Interviewer: How does an antibody grip a surface where greasy helical side chains lie beside charges of both signs and exposed loop backbone? That is the problem posed by this type II toxin-antitoxin system death-on-curing family toxin from Gammaproteobacteria.

The target, possibly a single domain, is: MDELSVYYFDVSHAISLHDWIIQETGGLPGIYPDGKGKLESMLEHIKNDVYYPTFEEKLVHLIYSINKLHIFLDGNKRSSLVLANYLLELNGYDYCIKSFLLKWKISLFGLPKVK

The starting antibody Fv is: VH: QVQLQQSGADLVRPGASVKLSCTASGFTYGPPIFHWVKQRPEQGLEWIGRIIPPNGRTKYAPKFQDKATLTADTSSNTAYLQLSSLTSEDTAVYYCGRDWWISSWGQGTTLTVSS VL: DIVMTQSQKLMSTSVGDRVSITCKASQIEEVDVAWYQQKPGQSPKPLIYLDSQRHTGVPDRFTGSGSGTDFTLTINNVQSDDLADYFCLQTYKTPYTFGAGTKLELK

Predicted structure:
Amino acid sequence: MDELSVYYFDVSHAISLHDWIIQETGGLPGIYPDGKGKLESMLEHIKNDVYYPTFEEKLVHLIYSINKLHIFLDGNKRSSLVLANYLLELNGYDYCIKSFLLKWKISLFGLPKVK
Amino acid sequence: QVQLQQSGADLVRPGASVKLSCTASGFTYGPPIFHWVKQRPEQGLEWIGRIIPPNGRTKYAPKFQDKATLTADTSSNTAYLQLSSLTSEDTAVYYCGRDWWISSWGQGTTLTVSS
Amino acid sequence: DIVMTQSQKLMSTSVGDRVSITCKASQIEEVDVAWYQQKPGQSPKPLIYLDSQRHTGVPDRFTGSGSGTDFTLTINNVQSDDLADYFCLQTYKTPYTFGAGTKLELK
């Protein structure tokens, strides 16, 4: 049985992508003073295959943690989706950018049409 | 804004290999993904594939799976397209592009395969 | 693979007209579309991403519309600078696939 081999982005990539989606869609860039440490700890924690034995569990925890821990000053929901899609793509899954951006726009403008 | 500078025009013999380059400069916020596109007058635009430089993960269009090899050098922010076993069908202009929607394009590289 | 069909290869128009260029996906499931303008000897210029989102610097007389599998690029008040080839691209999943293009020319 092969061990789960996952490529992970680091904290600097996460912050860069947060700033990117804020630049594209509006809001406040930046991370709370304790947000970087929380993000680093979370990214190290999901690497543990004992706690997160599947890629899907790692992905779900990434999304959950960014929203629940209030990592960024603004755009935690958008950033969690952008980072989830980036993690998917780094690990060979087809990218589906429309889904996360349409969910963001739909929450502002109306009902979802994806699915 | 990202600027993409491609290597110069090339004239090569059938059966040879060639390696084209694309260097990104300026602010490179957003997904660090390079695409390659082939254009011939009668065949239009064809997506060759894309590479994610941090881990080198690639996707190729089936037509190019055995023709093209994508590589990247993260330290120089440069992506490469290698074409092997060249034939007259490989005579084209080759473009690089960046991000999920190919929102930035290089100036193109003309490749001529001639005996 | 998703085939993107631009049924109009050539469209003739006059300055000031409204022109609609269409693009249809071959699959039942929804796709995401980008639109590009290309003039001879030049790289494609990005116009629209995610069906309807205009790139920075693109005049608002260019609009993208449609959803699911049927997409339209509309050019209002056509100007002589708009004479070019126009391509759609699905950016939903790999391999990305281009339409064959629509050439816009003056009558």

Designer: All structures and binding effects discussed here are computed, not measured. HC and LC mark the binder's heavy and light chains, and each chain is numbered sequentially. Initially, the heavy chain covers target W20, Y86 and E89, while the light chain meets target D94, C96 and K98.

Interviewer: Each step builds on the working design, the best so far. What comes of HC I52V with LC V31P/Y96W?

Designer: Predicted affinity decreases. The shorter HC V52 only grazes target E89 and L90. LC P31 loses a backbone hydrogen bond to target K98, plausibly because proline lacks an amide hydrogen, and LC W96 finds no stable partner.

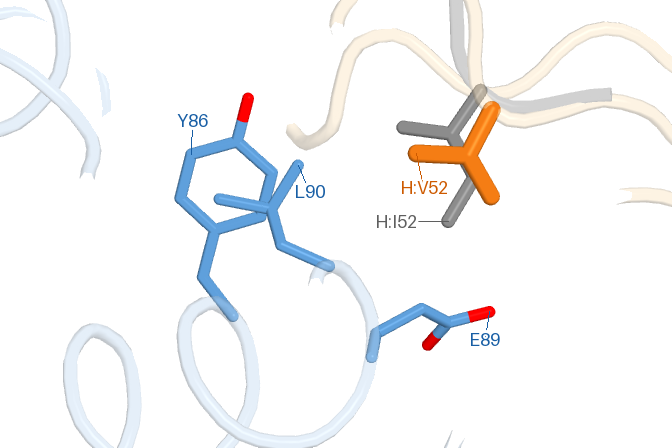
HC I52V is shown near target Y86, E89 and L90, with the old side chain gray, the new orange and target residues blue. These views use one predicted model apiece and draw its polar contacts as dashes; the text counts only contacts that most of the models share.

Interviewer: What about HC N55M with LC D51N/T94P?

Designer: The predicted effect is strongly negative. The original residues supply a hydrogen bond to the backbone of target L90, a salt bridge to target K98 and a hydrogen bond to target D94. All three may suffer, but no reliable bound structure emerges to show it.

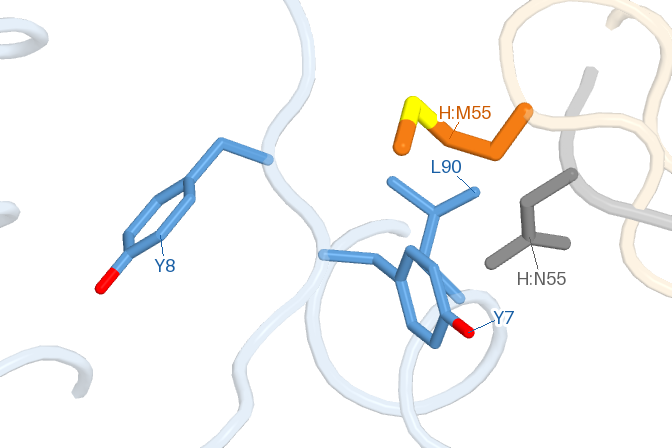
HC N55M is shown with target Y7, Y8 and L90.

Interviewer: And HC I52V paired with LC E30D?

Designer: Predicted affinity is essentially unchanged, so the starting design stays. HC V52 keeps target E89 but loses L90, and LC D30 gives up a faint contact with target K98. New contacts elsewhere with target E89 and S99 may compensate.

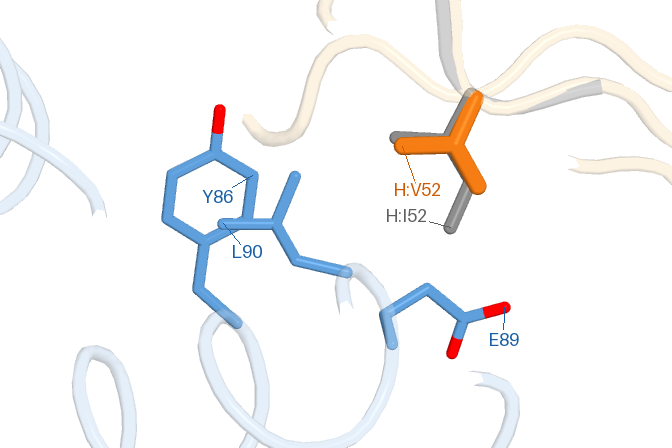
HC I52V appears beside target Y86, E89 and L90.

Interviewer: How does HC P31M/P54N fare?

Designer: Its predicted effect is negative. HC P31 normally rests against target L17 and W20, and HC P54 against target Y7. These prolines may also hold their loops in shape, though the variant's placement is too uncertain to tell.

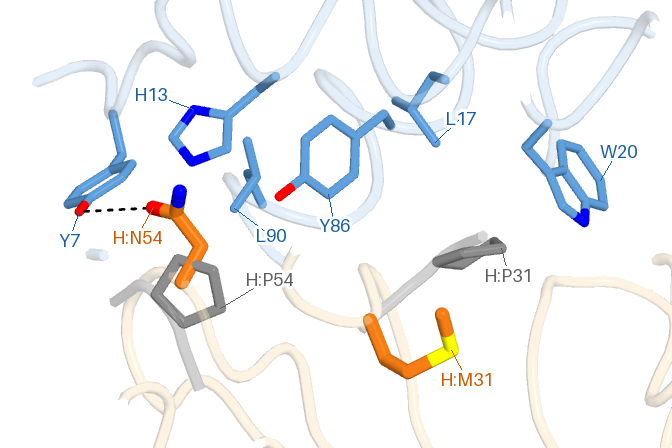
HC P31M/P54N is drawn with target Y7, H13, L17, W20, Y86 and L90.

Interviewer: What follows from HC N55Q/R57Y?

Designer: Predicted affinity decreases sharply. Both original side chains hydrogen-bond to the backbone of target L90, and the arginine also lies along target N91 and G92. The new contacts cannot be assigned, but such bonds probably depend on exact reach.

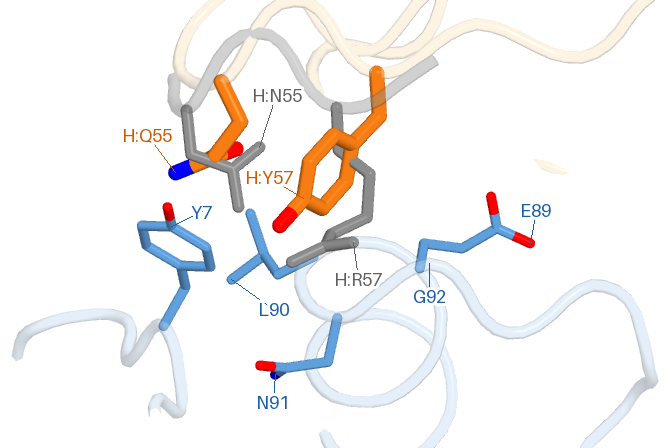
HC N55Q/R57Y is shown with target Y7 and E89 through G92.

Interviewer: And HC R57W/W101F?

Designer: Here the predicted effect is strongly negative. Tryptophan may be unable to reproduce arginine's bond to target L90, while phenylalanine offers less surface where HC W101 meets target W20 and I97. Without a dependable structure, both explanations remain guesses.

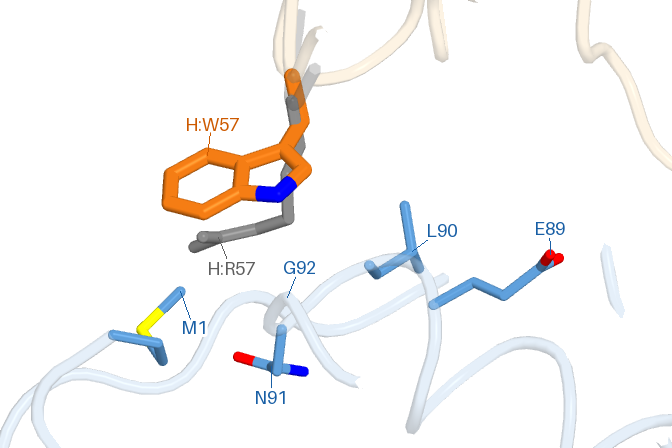
HC R57W appears with target M1 and E89 through G92.

Interviewer: What does HC W100S do alongside LC T94S/Y96A?

Designer: Predicted affinity holds about level, and nothing is adopted. HC S100 gives up tryptophan's contacts with target W20, V82 and I97 but hydrogen-bonds to target N85 and E89, which may offset the loss. LC S94 holds target D94 backbone to backbone, and LC A96 remains unengaged.

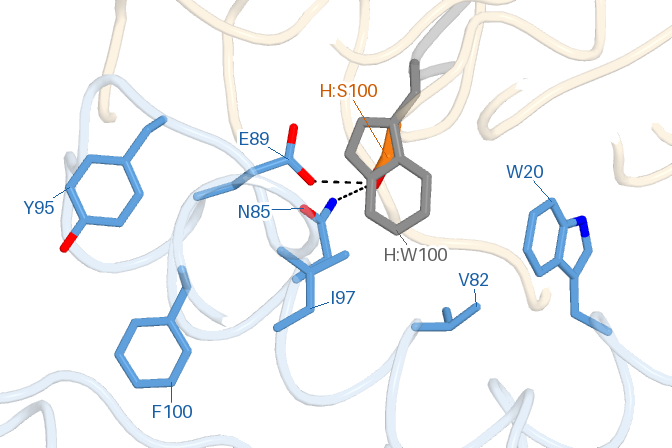
HC W100S is drawn among target residues including W20, V82, N85, E89 and I97.

Interviewer: Suppose the step is HC W100F with LC E30D?

Designer: Predicted affinity increases, and both enter the working design. HC F100 loses the hydrogen bond to target E89 but nestles against target V82, N85, Y86 and E89, suggesting that the smaller ring suits this helix. LC D30 contacts target K98 more fully, so the credit cannot be divided.

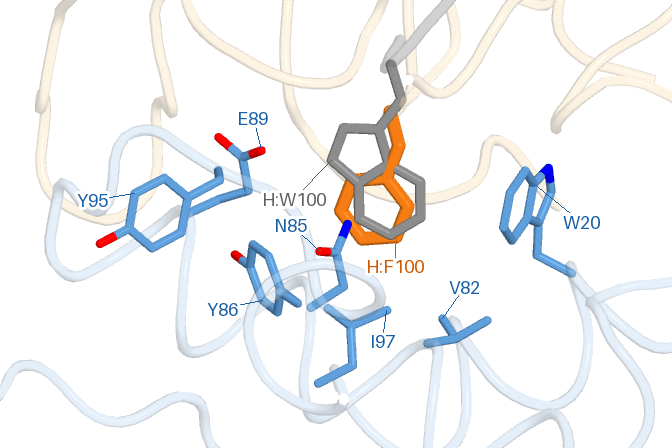
HC W100F is drawn among target residues including W20, V82, N85, Y86 and E89.

Interviewer: How about HC G30K with LC V31I?

Designer: There is a large decrease in predicted affinity. HC G30 brushes target L17 and W20, whereas the lysine makes no lasting contact. LC I31 gains a backbone bond to target K98, but LC T94 loses its own to target D94. Perhaps glycine permits a loop shape that other residues strain.

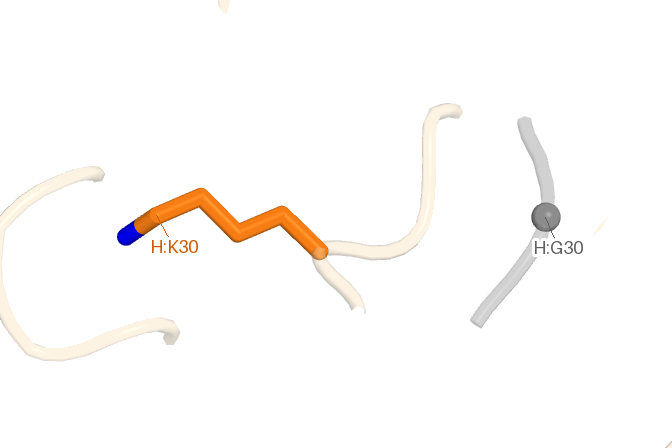
HC G30K is shown with the old binder overlaid on the new pose and no target residue close enough to draw.

Interviewer: What happens with HC F34Y/I52V/P53L?

Designer: The predicted effect is positive, and all three are kept. HC L53 makes a new backbone hydrogen bond to target Y86, plausibly because removing proline frees an amide hydrogen. HC V52 retains target E89 and L90, and HC Y34 stays off the interface. No replacement is tested alone.

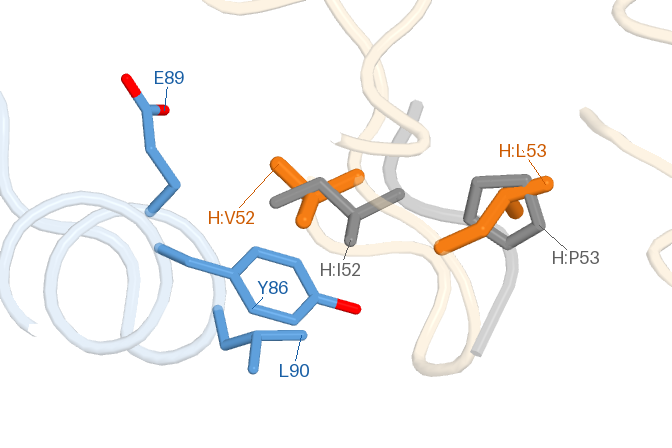
HC I52V/P53L appears beside target Y86, E89 and L90.

Interviewer: And HC G30T/L53F?

Designer: Predicted affinity decreases. HC F53 preserves the backbone bond to target Y86, and HC T30 touches target W20 more than glycine does, so the contacts do not explain the decline.

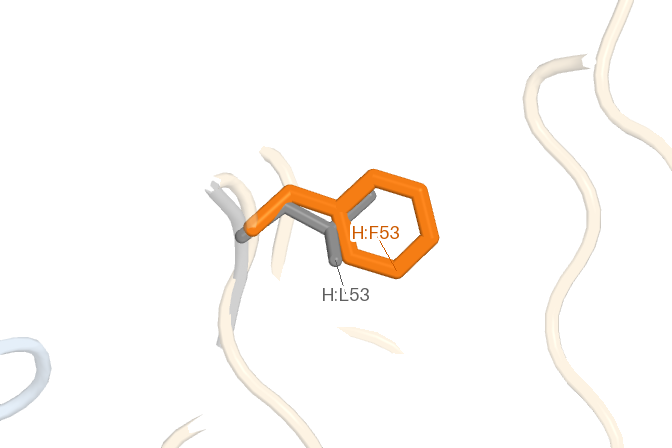
HC L53F is shown with no target residue near enough to draw.

Interviewer: What does LC T91L/Y96W bring?

Designer: The predicted effect is roughly neutral, and the working design stands. Both positions remain peripheral, which may be why. LC L91 skims target C96 as threonine does, and LC W96 trades a glancing contact with target E89 for one with D94.

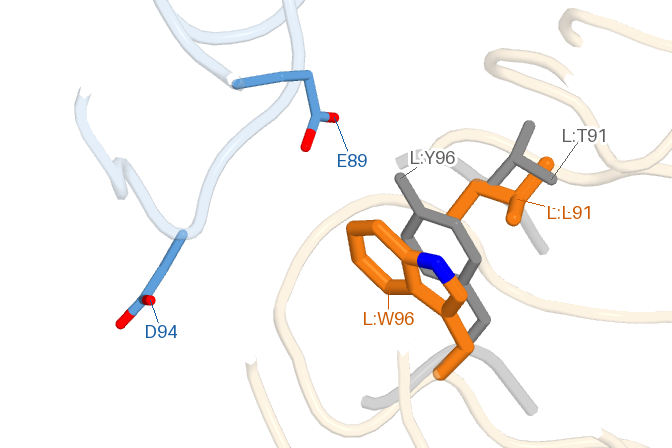
LC T91L/Y96W is drawn with target E89 and D94.

Interviewer: How does HC K59M with LC D30E turn out?

Designer: Predicted affinity increases, and both carry forward. HC M59 still lies against target G92 and D94, though without lysine's hydrogen bond and salt bridge. The restored LC E30, longer than aspartate, forms a salt bridge with target K98. That bridge may help, as may methionine's lower cost of shedding water.

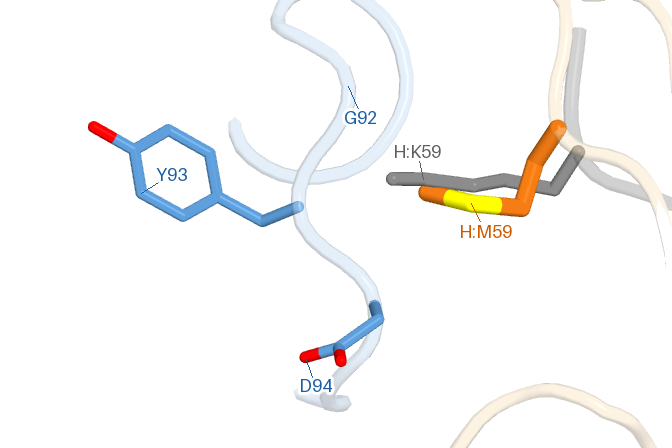
HC K59M appears beside target G92, Y93 and D94.

Interviewer: What of HC F27T/P31L with LC T91I?

Designer: The predicted effect is strongly negative. HC L31 adds target V82 and Y86 to proline's contacts, HC T27 stays clear of the target, and LC I91 only skims target C96. HC M59 loses target G92, but contacts explain little here. Losing proline's stiffness or phenylalanine's internal support could unsettle the loop.

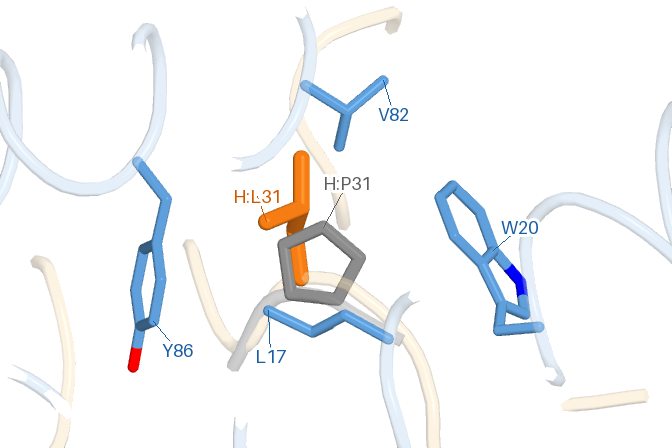
HC P31L is shown with target L17, W20, V82 and Y86.

Interviewer: And HC R50H/P54K?

Designer: Predicted affinity decreases steeply. HC R50 forms a salt bridge with target E89 and bonds to the backbone of target Y93, a role that the shorter, mostly neutral histidine is unlikely to fill. HC P54 sits against target Y7 and H13. The variant has no trustworthy structure for comparison.

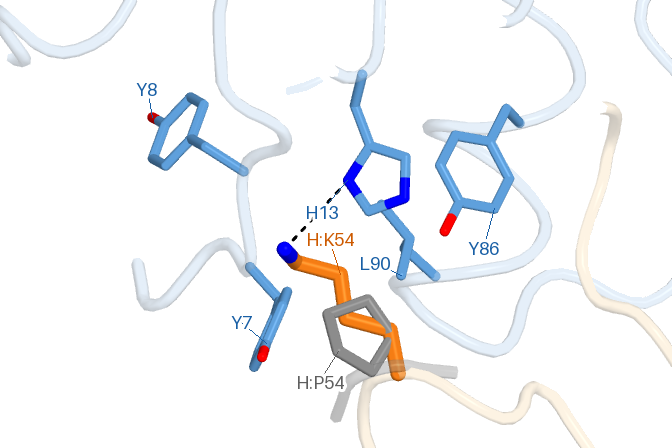
HC P54K is drawn with target Y7, Y8, H13, Y86 and L90.

Interviewer: Where does LC D32E/Y49F/K93F lead?

Designer: To an increase in predicted affinity, so all three join the working design. LC F93 keeps lysine's contact with target D94 and adds Y95, while the framework residue LC F49 settles against target T25. This added packing may outweigh the salt bridge to target K98 that LC E32 loses while staying in contact.

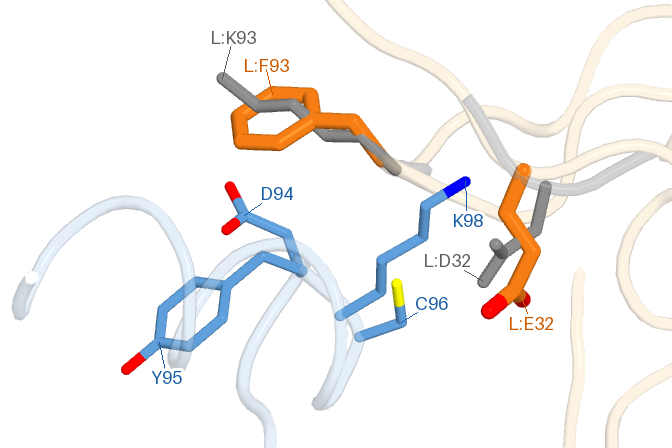
LC D32E/K93F appears with target D94, Y95, C96 and K98.

Interviewer: What about LC E30L/Y96R?

Designer: The predicted effect is negative, and large. LC L30 still touches target K98 and L102 but cannot form the salt bridge. LC R96 gains one with target E89, yet HC R50 loses its packing there and its bond to target Y93. The two arginines may be competing.

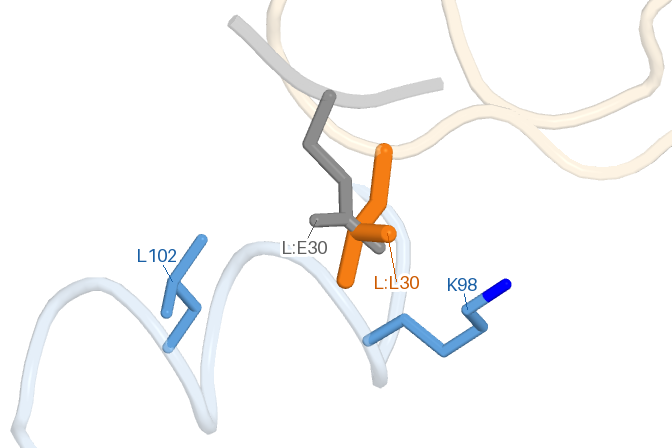
LC E30L is shown beside target K98 and L102.

Interviewer: And HC F100W with LC T94V?

Designer: Predicted affinity decreases greatly. HC W100 adds contact with target L17 and a hydrogen bond to target E89, and LC V94 keeps threonine's contacts with target D94. Elsewhere, HC T28 loses a hydrogen bond to target Q23. The bulkier ring might shift the fit, but the contacts hardly account for so large a drop.

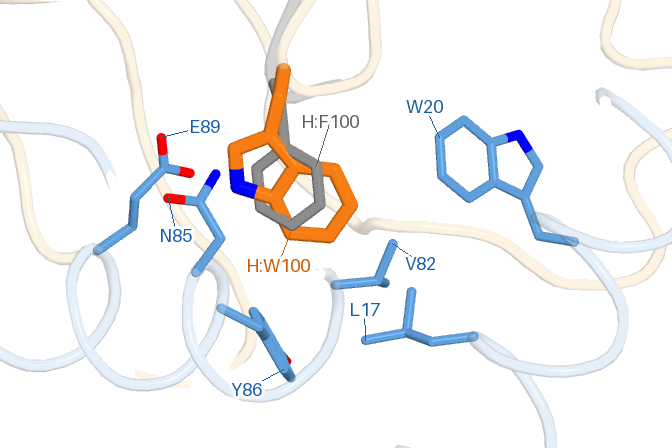
HC F100W is drawn with target L17, W20, V82, N85, Y86 and E89.

Interviewer: Which design is best overall?

Designer: The one carrying HC F34Y/I52V/P53L/K59M/W100F and LC D32E/Y49F/K93F, whose predicted affinity is far above that of the start.

Its sequence is: VH: QVQLQQSGADLVRPGASVKLSCTASGFTYGPPIYHWVKQRPEQGLEWIGRIVLPNGRTMYAPKFQDKATLTADTSSNTAYLQLSSLTSEDTAVYYCGRDFWISSWGQGTTLTVSS VL: DIVMTQSQKLMSTSVGDRVSITCKASQIEEVEVAWYQQKPGQSPKPLIFLDSQRHTGVPDRFTGSGSGTDFTLTINNVQSDDLADYFCLQTYFTPYTFGAGTKLELK

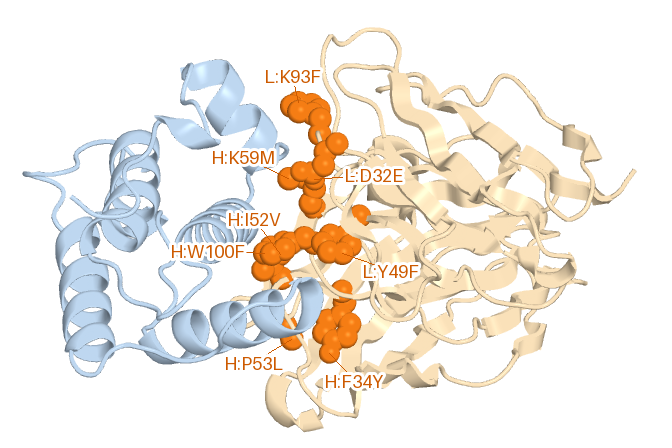
The whole final complex shows the target in pale blue, the binder in pale orange and side chains that differ from the start as orange spheres.

Interviewer: So what does this target want from a binder?

Designer: The predictions favor a nonpolar center edged by well-placed polar groups, although grouped replacements leave individual contributions uncertain. At the center, phenylalanine at HC 100, valine at HC 52, proline at HC 31 and tryptophan at HC 101 cover the helices bearing target W20 and Y86, with proline at HC 54 against target Y7.

Around it, they favor arginine at HC 50 for target E89, a backbone at HC 53 able to bond to target Y86, and HC N55 and R57 for the backbone of target L90. Acidic side chains at LC 30 and 51 face target K98, while LC Y92, F93 and T94 follow the target loop from D94 to C96.

They disfavor combinations that remove those polar anchors, put a second arginine beside target E89, or replace HC G30, P31 or P54. Extra bulk and extra contacts do not reliably raise predicted affinity.